# Design review: a nanobody against a Clostridium resolvase HTH domain-containing protein

The target is a resolvase HTH domain-containing protein from Clostridium.

Target sequence: MNELDQLRKENAELKDEISRLKNRGAGRHNKFNAYQISNMKNARHKGLTYKQIAEIYNCSTSLIHKLINEK

Starting nanobody, numbered sequentially along the chain: QVQLQESGGGLVQAGGSLRLSCVASGRTISDDVMVWFRQAPGKERKFVAAIAGNRIVYAESVKGRFTISRDNAKNTVHLQMNSLKPEDTAVYYCHSFGNYGSGSYWGKGTQVTVSS

Here is the predicted structure of the unmutated complex.
């Protein structure tokens, strides 16, 4: 395997890892990063209900309520 | 520079249809939560519809009449409005929540007027 083939393999592996990280999110919650949580708070301020926000983010209303009111 | 530009508003008789478009520039919106809001004169802005990936949410007052969609190739969100009623009269605003960045962005709005 030459150096070019090794680099192509490493590039493909890195692309796969980036995709997995994006699917898992970032921050202290497995599903949602800090930017998403900030947007949930903004959506609530703009008058969306907890149920509507939960449907947008595909999770329970209990989790949305917890994330929005977290210190 | 993120900019959102709504178009497609106008005057229509009750029972009619309009198709709104929201074109984004300065940022790809394919990963954003994109939302339509509307504001009737003297009222607060109210939620109409949202699209996030393959998930779509409607306000109860528009379910079955309005359809939100996204064209990622054109960086555009649409709102197809059918069976329009006078109570749908408002300025319609496109709004973006980015998944990977702070801030939210508003368009300038497009007027929809439904006559009886």
């Amino acid at each position: 395997m030459n150096e070019l083939d090794q680099l192509r393999k490493e590039n493909a592996e890195l692309k796969d890892e980036i995709s997995r990280l994006k699917n898992r999110g970032a921050g202290r919650h497995n599903k949602f990063n800090a930017y998403q949580i900030s947007n949930m708070k903004n959506a609530r301020h703009k008058g969306l209900t907890y149920k509507q926000i939960a449907e947008i983010y595909n999770c329970s209303t209990s989790l949305i309520h917890k994330l929005i009111n977290e210190k | 520079q993120v900019q959102l530009q709504e178009s497609g508003g106008g005057l229509v008789q009750a029972g009619g249809s309009l198709r709104l478009s929201c074109v984004a520039s300065g940022r790809t919106i394919s990963d954003d939560v994109m939302v339509w809001f509307r504001q009737a004169p003297g009222k607060e802005r109210k939620f109409v519809a949202a699209i996030a990936g393959n998930r779509i949410v409607y306000a109860e007052s528009v379910k079955g009449r309005f359809t939100i969609s996204r064209d990622n190739a054109k960086n555009t969100v649409h709102l197809q409005m059918n069976s329009l009623k006078p109570e749908d009269t408002a300025v319609y605003y496109c709004h973006s929540f980015g998944n990977y960045g702070s801030g939210s962005y508003w368009g300038k709005g497009t007027q929809v007027t439904v006559s009886s």

All structures and effects on binding described here are computed, not measured.

## Step 1

Phe97 to His and Ser102 to Gly, both in the binder's CDR3, give a design predicted to bind far worse than the start. Phe97 lies against target Asn39, Asn42 and Ala43, while Ser102 only grazes target Tyr35. Histidine is smaller and more polar than phenylalanine, and glycine can loosen a loop, but the variant cannot be placed reliably, so neither explanation can be checked. The start remains the template, the best design so far and the one each step builds on.

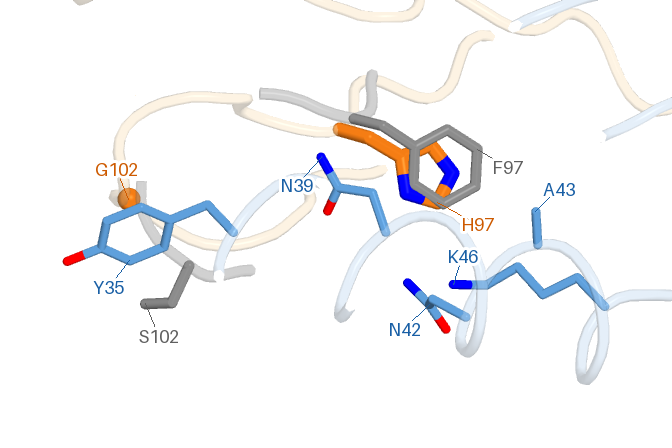
Phe97 to His and Ser102 to Gly near target Tyr35, Asn39, Asn42 and Ala43, with old side chains gray, new ones orange and target residues blue. The close-ups each come from a single predicted structure, whose polar contacts are dashed; the text follows the consensus of the predictions, so the two can differ.

## Step 2

Arg55 to Gly in CDR2, with Phe97 to Met in CDR3, is strongly disfavored by the calculation. In the template, Arg55 hydrogen-bonds to the backbone of target Ile56 and rests against that residue and Asn58. Glycine removes this side chain just as methionine replaces a rigid ring with a flexible chain. No dependable pose emerges to show which matters more.

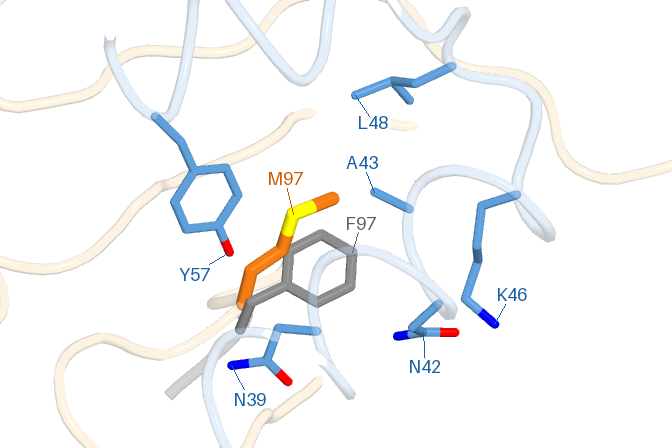
Phe97 to Met beside target Asn39, Asn42 and Ala43.

## Step 3

With Arg55 to Tyr in CDR2 and Tyr100 to Trp in CDR3, the nanobody is predicted to bind far worse. Tyr100 only brushes target Asn33 and Tyr35, so Arg55 has more direct contact to lose. The variant's placement is uncertain, however, and the loss cannot be assigned to either mutation.

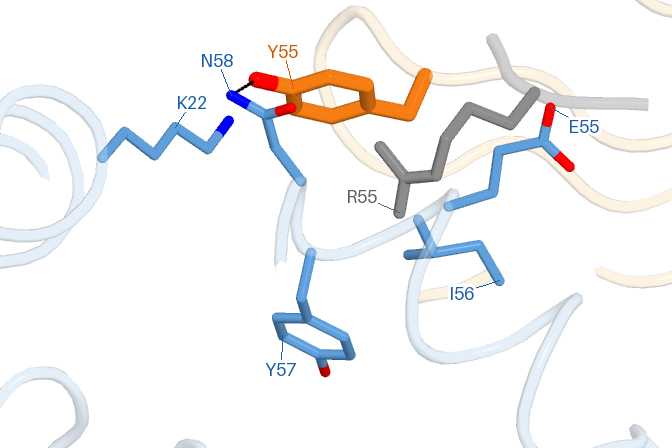
Arg55 to Tyr beside target Glu55, Ile56, Tyr57 and Asn58.

## Step 4

Val57 to Tyr in CDR2 and Gly98 to Tyr in CDR3 are heavily disfavored by the calculation. Binder Val57 sits against Gln52, Glu55 and Ile56 on a target helix, and the Gly98 backbone hydrogen-bonds to target Asn39. Large rings may not fit where the chains approach so closely, though there is no reliable pose to confirm this.

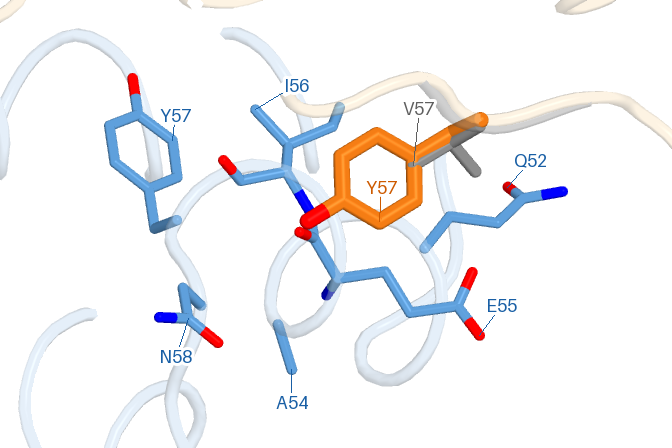
Val57 to Tyr near target Gln52, Glu55 and Ile56, with the variant overlaid on the template's pose.

## Step 5

Gly103 to Asn and Ser104 to Arg, late in CDR3, leave predicted binding about the same. Position 103 has no lasting target contact with either residue, and Arg104 does not retain the faint contact of Ser104 with target Lys46. This stretch appears peripheral, and neither mutation is kept.

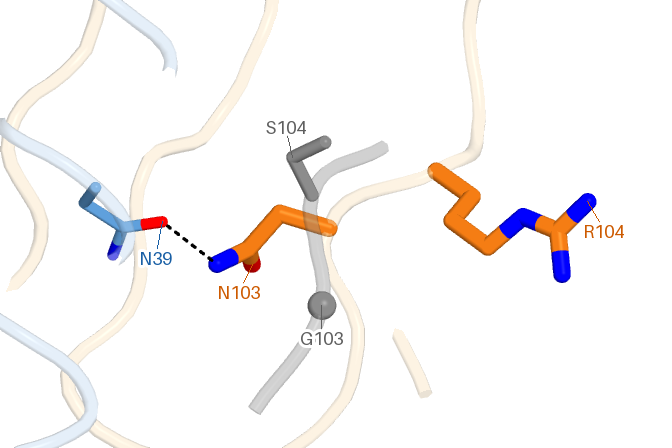
Gly103 to Asn and Ser104 to Arg with target Asn39, the old binder overlaid on the new pose.

## Step 6

Pairing Arg55 to Tyr with Gly101 to Gln in CDR3 gives a design predicted to bind far worse. Gly101 makes only glancing contact with target Tyr35, whereas Arg55 engages target Ile56 and Asn58. As in step 3, no trustworthy pose results. Tyr55 is common to both, which suggests it suits this template poorly, but each time it has a companion mutation.

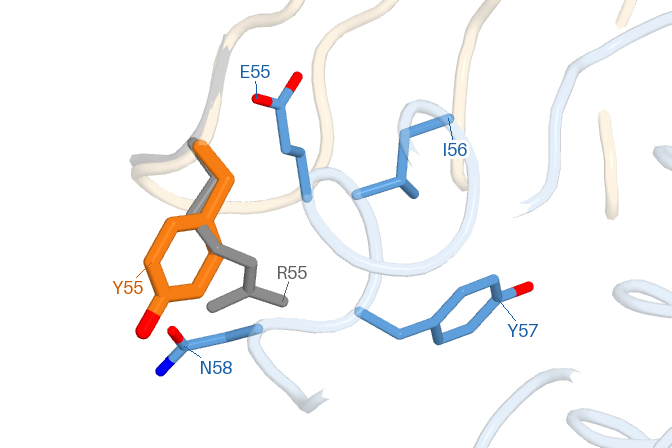
Arg55 to Tyr near target Ile56 and Asn58, with the variant overlaid on the template's pose.

## Step 7

Ala52 to Arg in CDR2, with Gly101 to Asn in CDR3, is favored by the calculation. Binder Ala52 hardly reaches target Ile56. Arg52 lies along target Ile56 and Tyr57 and hydrogen-bonds to the Ile56 backbone, while binder Val33 gives up its contact with Ile56. Arginine suits such a site, since its long stem can cover nonpolar surface while its tip donates to a carbonyl.

Asn101 only skims target Arg8, Tyr35 and Asn39. The contacts thus change most at position 52, though the two effects are not separated. Both mutations enter the template.

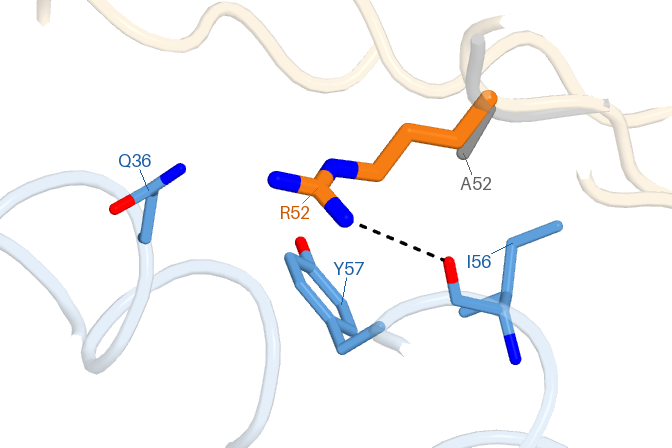
Ala52 to Arg near target Gln36, Ile56 and Tyr57, with the old binder overlaid on the new pose.

## Step 8

After Gly26 to Glu in CDR1 and Asn101 to Glu in CDR3, the design is predicted to bind about as well as the template. Gly26 grazes target Asn2, and Glu26 finds no steady partner. Glu101 stays loosely near target Tyr35 and Asn39, with no salt bridge to target Arg8. The template is unchanged.

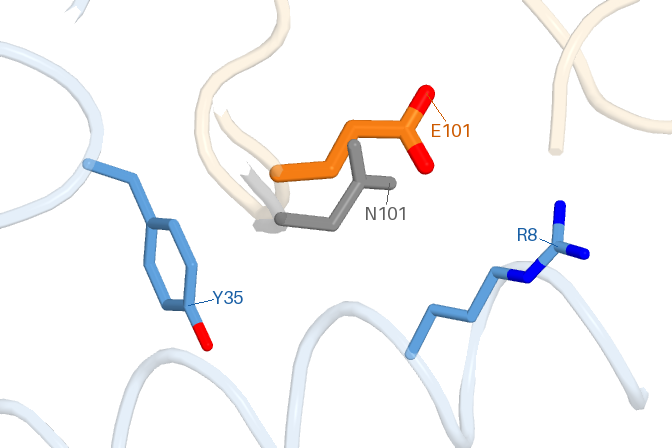
Asn101 to Glu near target Arg8 and Tyr35.

## Step 9

Thr28 to Pro and Ser30 to Asp, both in CDR1, are neither favored nor disfavored by the calculation. Where Thr28 meets target Met1, Pro28 lies against target Leu4, Leu7 and Arg8. Asp30 forms a salt bridge with that arginine, whereas Ser30 has no steady contact, and binder Asn99 gains a hydrogen bond to target Gln36. These attractive contacts do not explain the flat result, and the mutations are left behind.

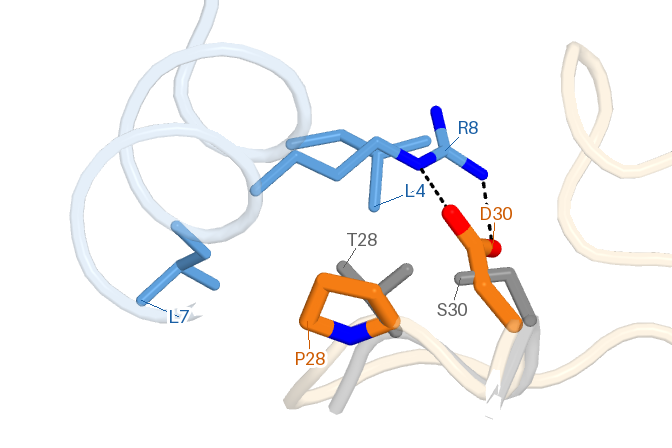
Thr28 to Pro and Ser30 to Asp near target Leu4, Leu7 and Arg8, with the old binder overlaid on the new pose.

## Step 10

Arg52 to Phe and Arg55 to Phe, together in CDR2, yield a nanobody predicted to bind far worse. In the template, Arg52 hydrogen-bonds to the backbone of target Ile56, and Arg55 now bonds to target Asn58. Phenylalanine could cover nonpolar surface here, but its ring can make neither bond. That is a plausible cause, although the variant has no convincing pose.

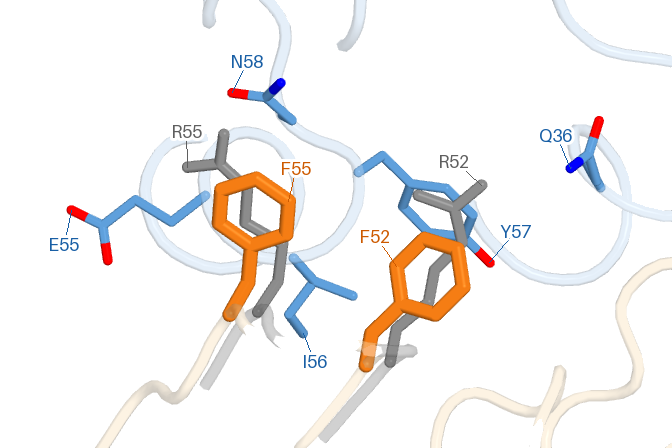
Arg52 to Phe and Arg55 to Phe beside target Ile56, Tyr57 and Asn58.

## Step 11

Val33 to Thr in CDR1 plus Phe97 to Met in CDR3 is strongly disfavored by the calculation. Val33 rests on target Tyr57, which the more polar Thr33 scarcely reaches. Met97 keeps contact with target Ala43 and bonds to target Asn39 through its backbone, but lacks the ring's packing against Asn39 and Asn42.

Nearby, the backbone hydrogen bonds from binder Gly98 to target Asn39 and from binder Asn99 to target Asn33 disappear. Although Tyr100 gains contact with target Gln36, CDR3 appears less well seated in this combination.

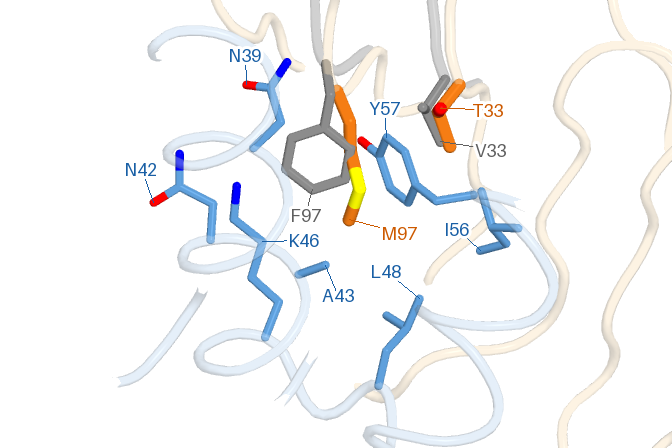
Val33 to Thr and Phe97 to Met with target Asn39, Ala43, Ile56 and Tyr57.

## Step 12

With Arg27 to Phe in CDR1 and Tyr100 to Arg in CDR3, predicted binding is essentially unchanged. Phe27 loses the contact Arg27 makes with target Asp5. Tyr100 lies against target Arg8, Lys9 and Ala12 in this template, whereas Arg100 bonds to the Ala12 backbone and forms a salt bridge with target Asp16.

The pose also shifts. Among other changes, binder His95 gains a hydrogen bond to target Lys46, and binder Phe97 leaves target Asn42. Gains and losses may cancel, and the template stands.

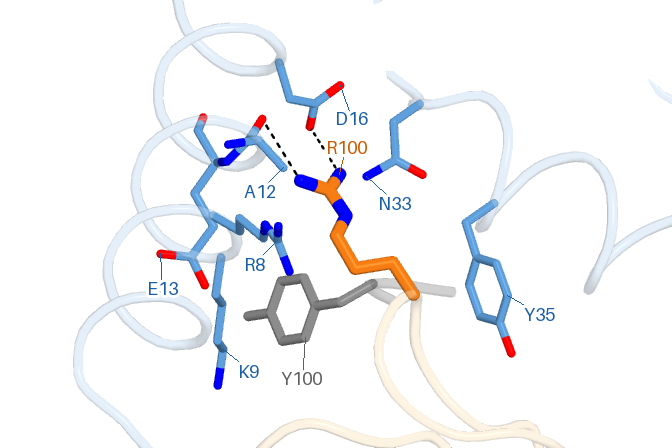
Tyr100 to Arg near target Arg8, Lys9, Ala12 and Asp16.

## Step 13

Val57 to Ala in CDR2 and Asn99 to Glu in CDR3 produce a design predicted to bind better. Like Asn99, Glu99 makes a backbone hydrogen bond to target Asn33 and lies against target Gln36. It also reaches target Tyr57, hydrogen-bonding to both that residue and Asn39. A longer side chain ending in a carboxylate seems well matched to these hydroxyl and amide donors.

Binder Ala57 retains only target Gln52 from valine's contacts, binder Val33 leaves target Tyr57, and binder Lys63 comes near the like charge of target Lys51. The new bonds may outweigh these costs, or alanine may itself ease the fit. Both mutations join the template.

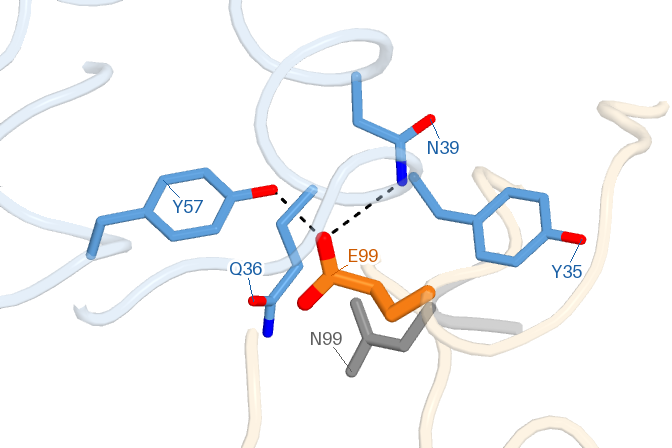
Asn99 to Glu among target Tyr35, Gln36, Asn39 and Tyr57.

## Step 14

Phe97 to Tyr and Asn101 to Lys, both in CDR3, are disfavored by the calculation. Tyr97 keeps phenylalanine's contact with target Asn39 but not with Asn42, and its hydroxyl gains no hydrogen bond to the target. Lys101, like Asn101, only brushes target Tyr35. An unpaired hydroxyl or the added charge could be responsible, but the contacts do not settle it.

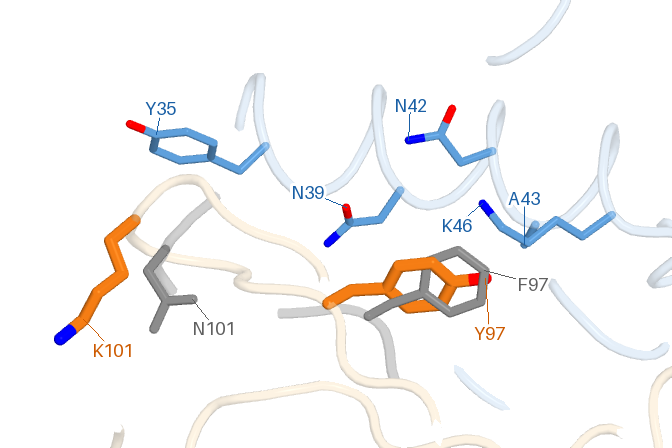
Phe97 to Tyr and Asn101 to Lys near target Tyr35, Asn39 and Asn42.

## Step 15

Tyr100 to Arg and Ser102 to Met in CDR3 make little difference to predicted binding. Tyr100 lightly touches target Asn33, Tyr35 and Gln36, and Arg100 grazes only Tyr35. Met102 settles against that ring more fully than serine does, but the pair brings no net gain and is not kept.

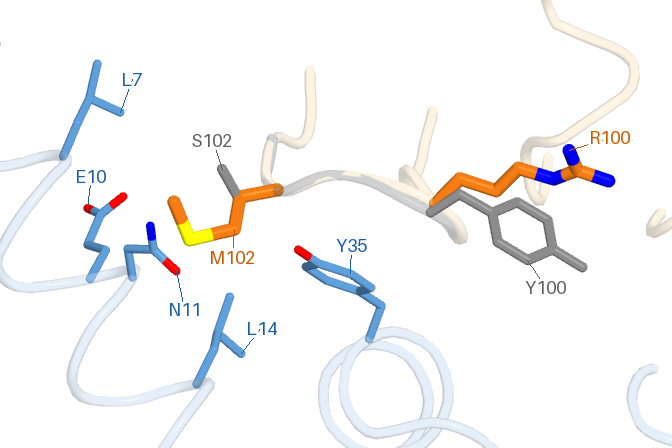
Yr100 to Arg and Ser102 to Met near target Glu10, Asn11, Leu14 and Tyr35, with the old binder overlaid on the new pose.

## Step 16

Carrying Arg52 to Leu in CDR2 and Glu99 to Asn in CDR3, the nanobody is predicted to bind worse. Leu52 still covers target Ile56 and Tyr57 but cannot make arginine's bond to the backbone. Asn99 loses glutamate's hydrogen bonds and merely skims target Tyr35 and Asn39. Since the nonpolar contact in CDR2 survives, and binder Ala57 even gains target Ile56, the missing hydrogen bonds are the likely cost.

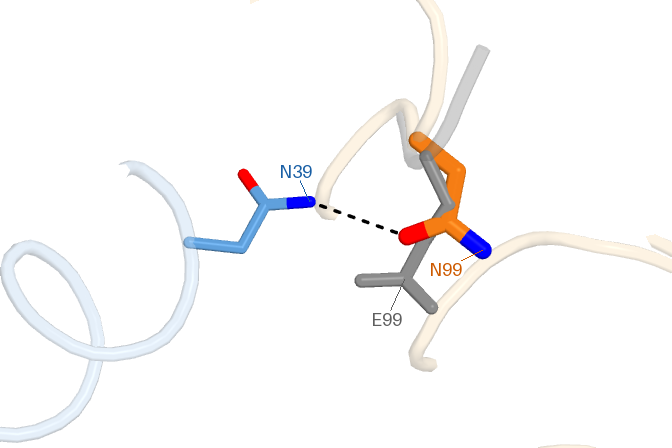
Glu99 to Asn near target Asn39, with the old binder overlaid on the new pose.

## Step 17

Val33 to Leu in CDR1, combined with Gly98 to Ser in CDR3, is disfavored by the calculation. Leu33 presses against target Ile56, which Val33 hardly reaches, and Ser98 preserves the backbone bond to target Asn39. Binder Ala57 also gains target Ile56, and binder Lys63 is no longer close to target Lys51. These contacts do not explain the loss. The loop may need glycine's backbone freedom at position 98.

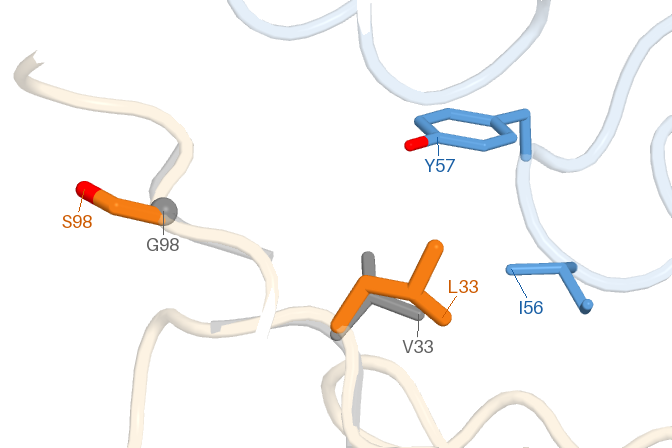
Val33 to Leu and Gly98 to Ser with target Ile56 and Tyr57, the old binder overlaid on the new pose.

## Step 18

With Arg55 to Tyr in CDR2 and Phe97 to Met in CDR3, the design is predicted to bind better, and it becomes the template. Tyr55 keeps arginine's packing against target Ile56 and Asn58, and trades a hydrogen bond to the backbone of target Glu55 for one to Asn58. Met97 stays against target Asn39 but gives up Asn42.

These modest changes do not fully explain the gain. Both mutations appear in strongly disfavored designs, Tyr55 in steps 3 and 6 and Met97 in steps 2 and 11, so context probably matters. One possibility is that Arg52 and Glu99 now hold their loops well enough to accommodate them.

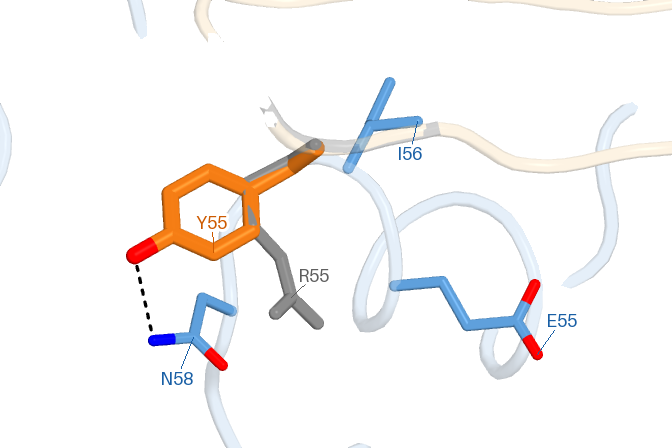
Arg55 to Tyr near target Glu55, Ile56 and Asn58, with the old binder overlaid on the new pose.

## The final design

The step 18 design is the best overall. It is predicted to bind far better than the start, with a confidently modelled interface, and carries Ala52 to Arg, Arg55 to Tyr, Val57 to Ala, Phe97 to Met, Asn99 to Glu and Gly101 to Asn.

Final sequence: QVQLQESGGGLVQAGGSLRLSCVASGRTISDDVMVWFRQAPGKERKFVAAIRGNYIAYAESVKGRFTISRDNAKNTVHLQMNSLKPEDTAVYYCHSMGEYNSGSYWGKGTQVTVSS

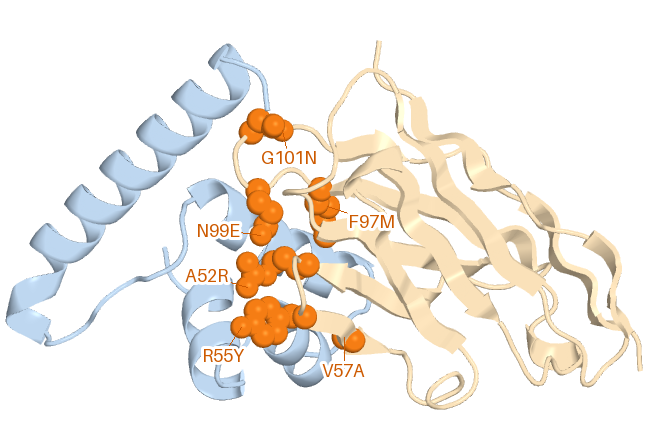
The final complex, with the target pale blue, the binder pale orange and side chains that differ from the start as orange spheres.

## What this target wants from a binder

Around target Ile56, Tyr57 and Asn58, the predictions favor CDR2 side chains that both pack and hydrogen-bond: arginine at binder position 52, and arginine or, in the final context, tyrosine at 55. A small residue at binder position 57 fits against target Gln52.

At the polar patch of target Asn33, Gln36, Asn39 and Tyr57, they favor binder Gly98 and Glu99 for their backbone and side-chain hydrogen bonds. Position 97 does best with nonpolar phenylalanine or methionine, depending on context.

Binder Phe37, Phe47, His95 and Trp106 cover target Lys46, Leu48 and Gln52 in both the starting and final models, and binder Ala50 meets target Ile56. They are reasonable to preserve, though no step tests them.

The calculation disfavors designs that remove hydrogen-bonding side chains at binder position 52 or 55, put polar rings at 97, enlarge Gly98, place a large ring at 57 or replace Val33. Extra contacts from binder positions 28, 30, 100 and 102, even salt bridges, bring no clear predicted gain. Every mutation is tested in a pair, so these preferences are inferences, and one disfavored on an early template may deserve another try once the interface changes.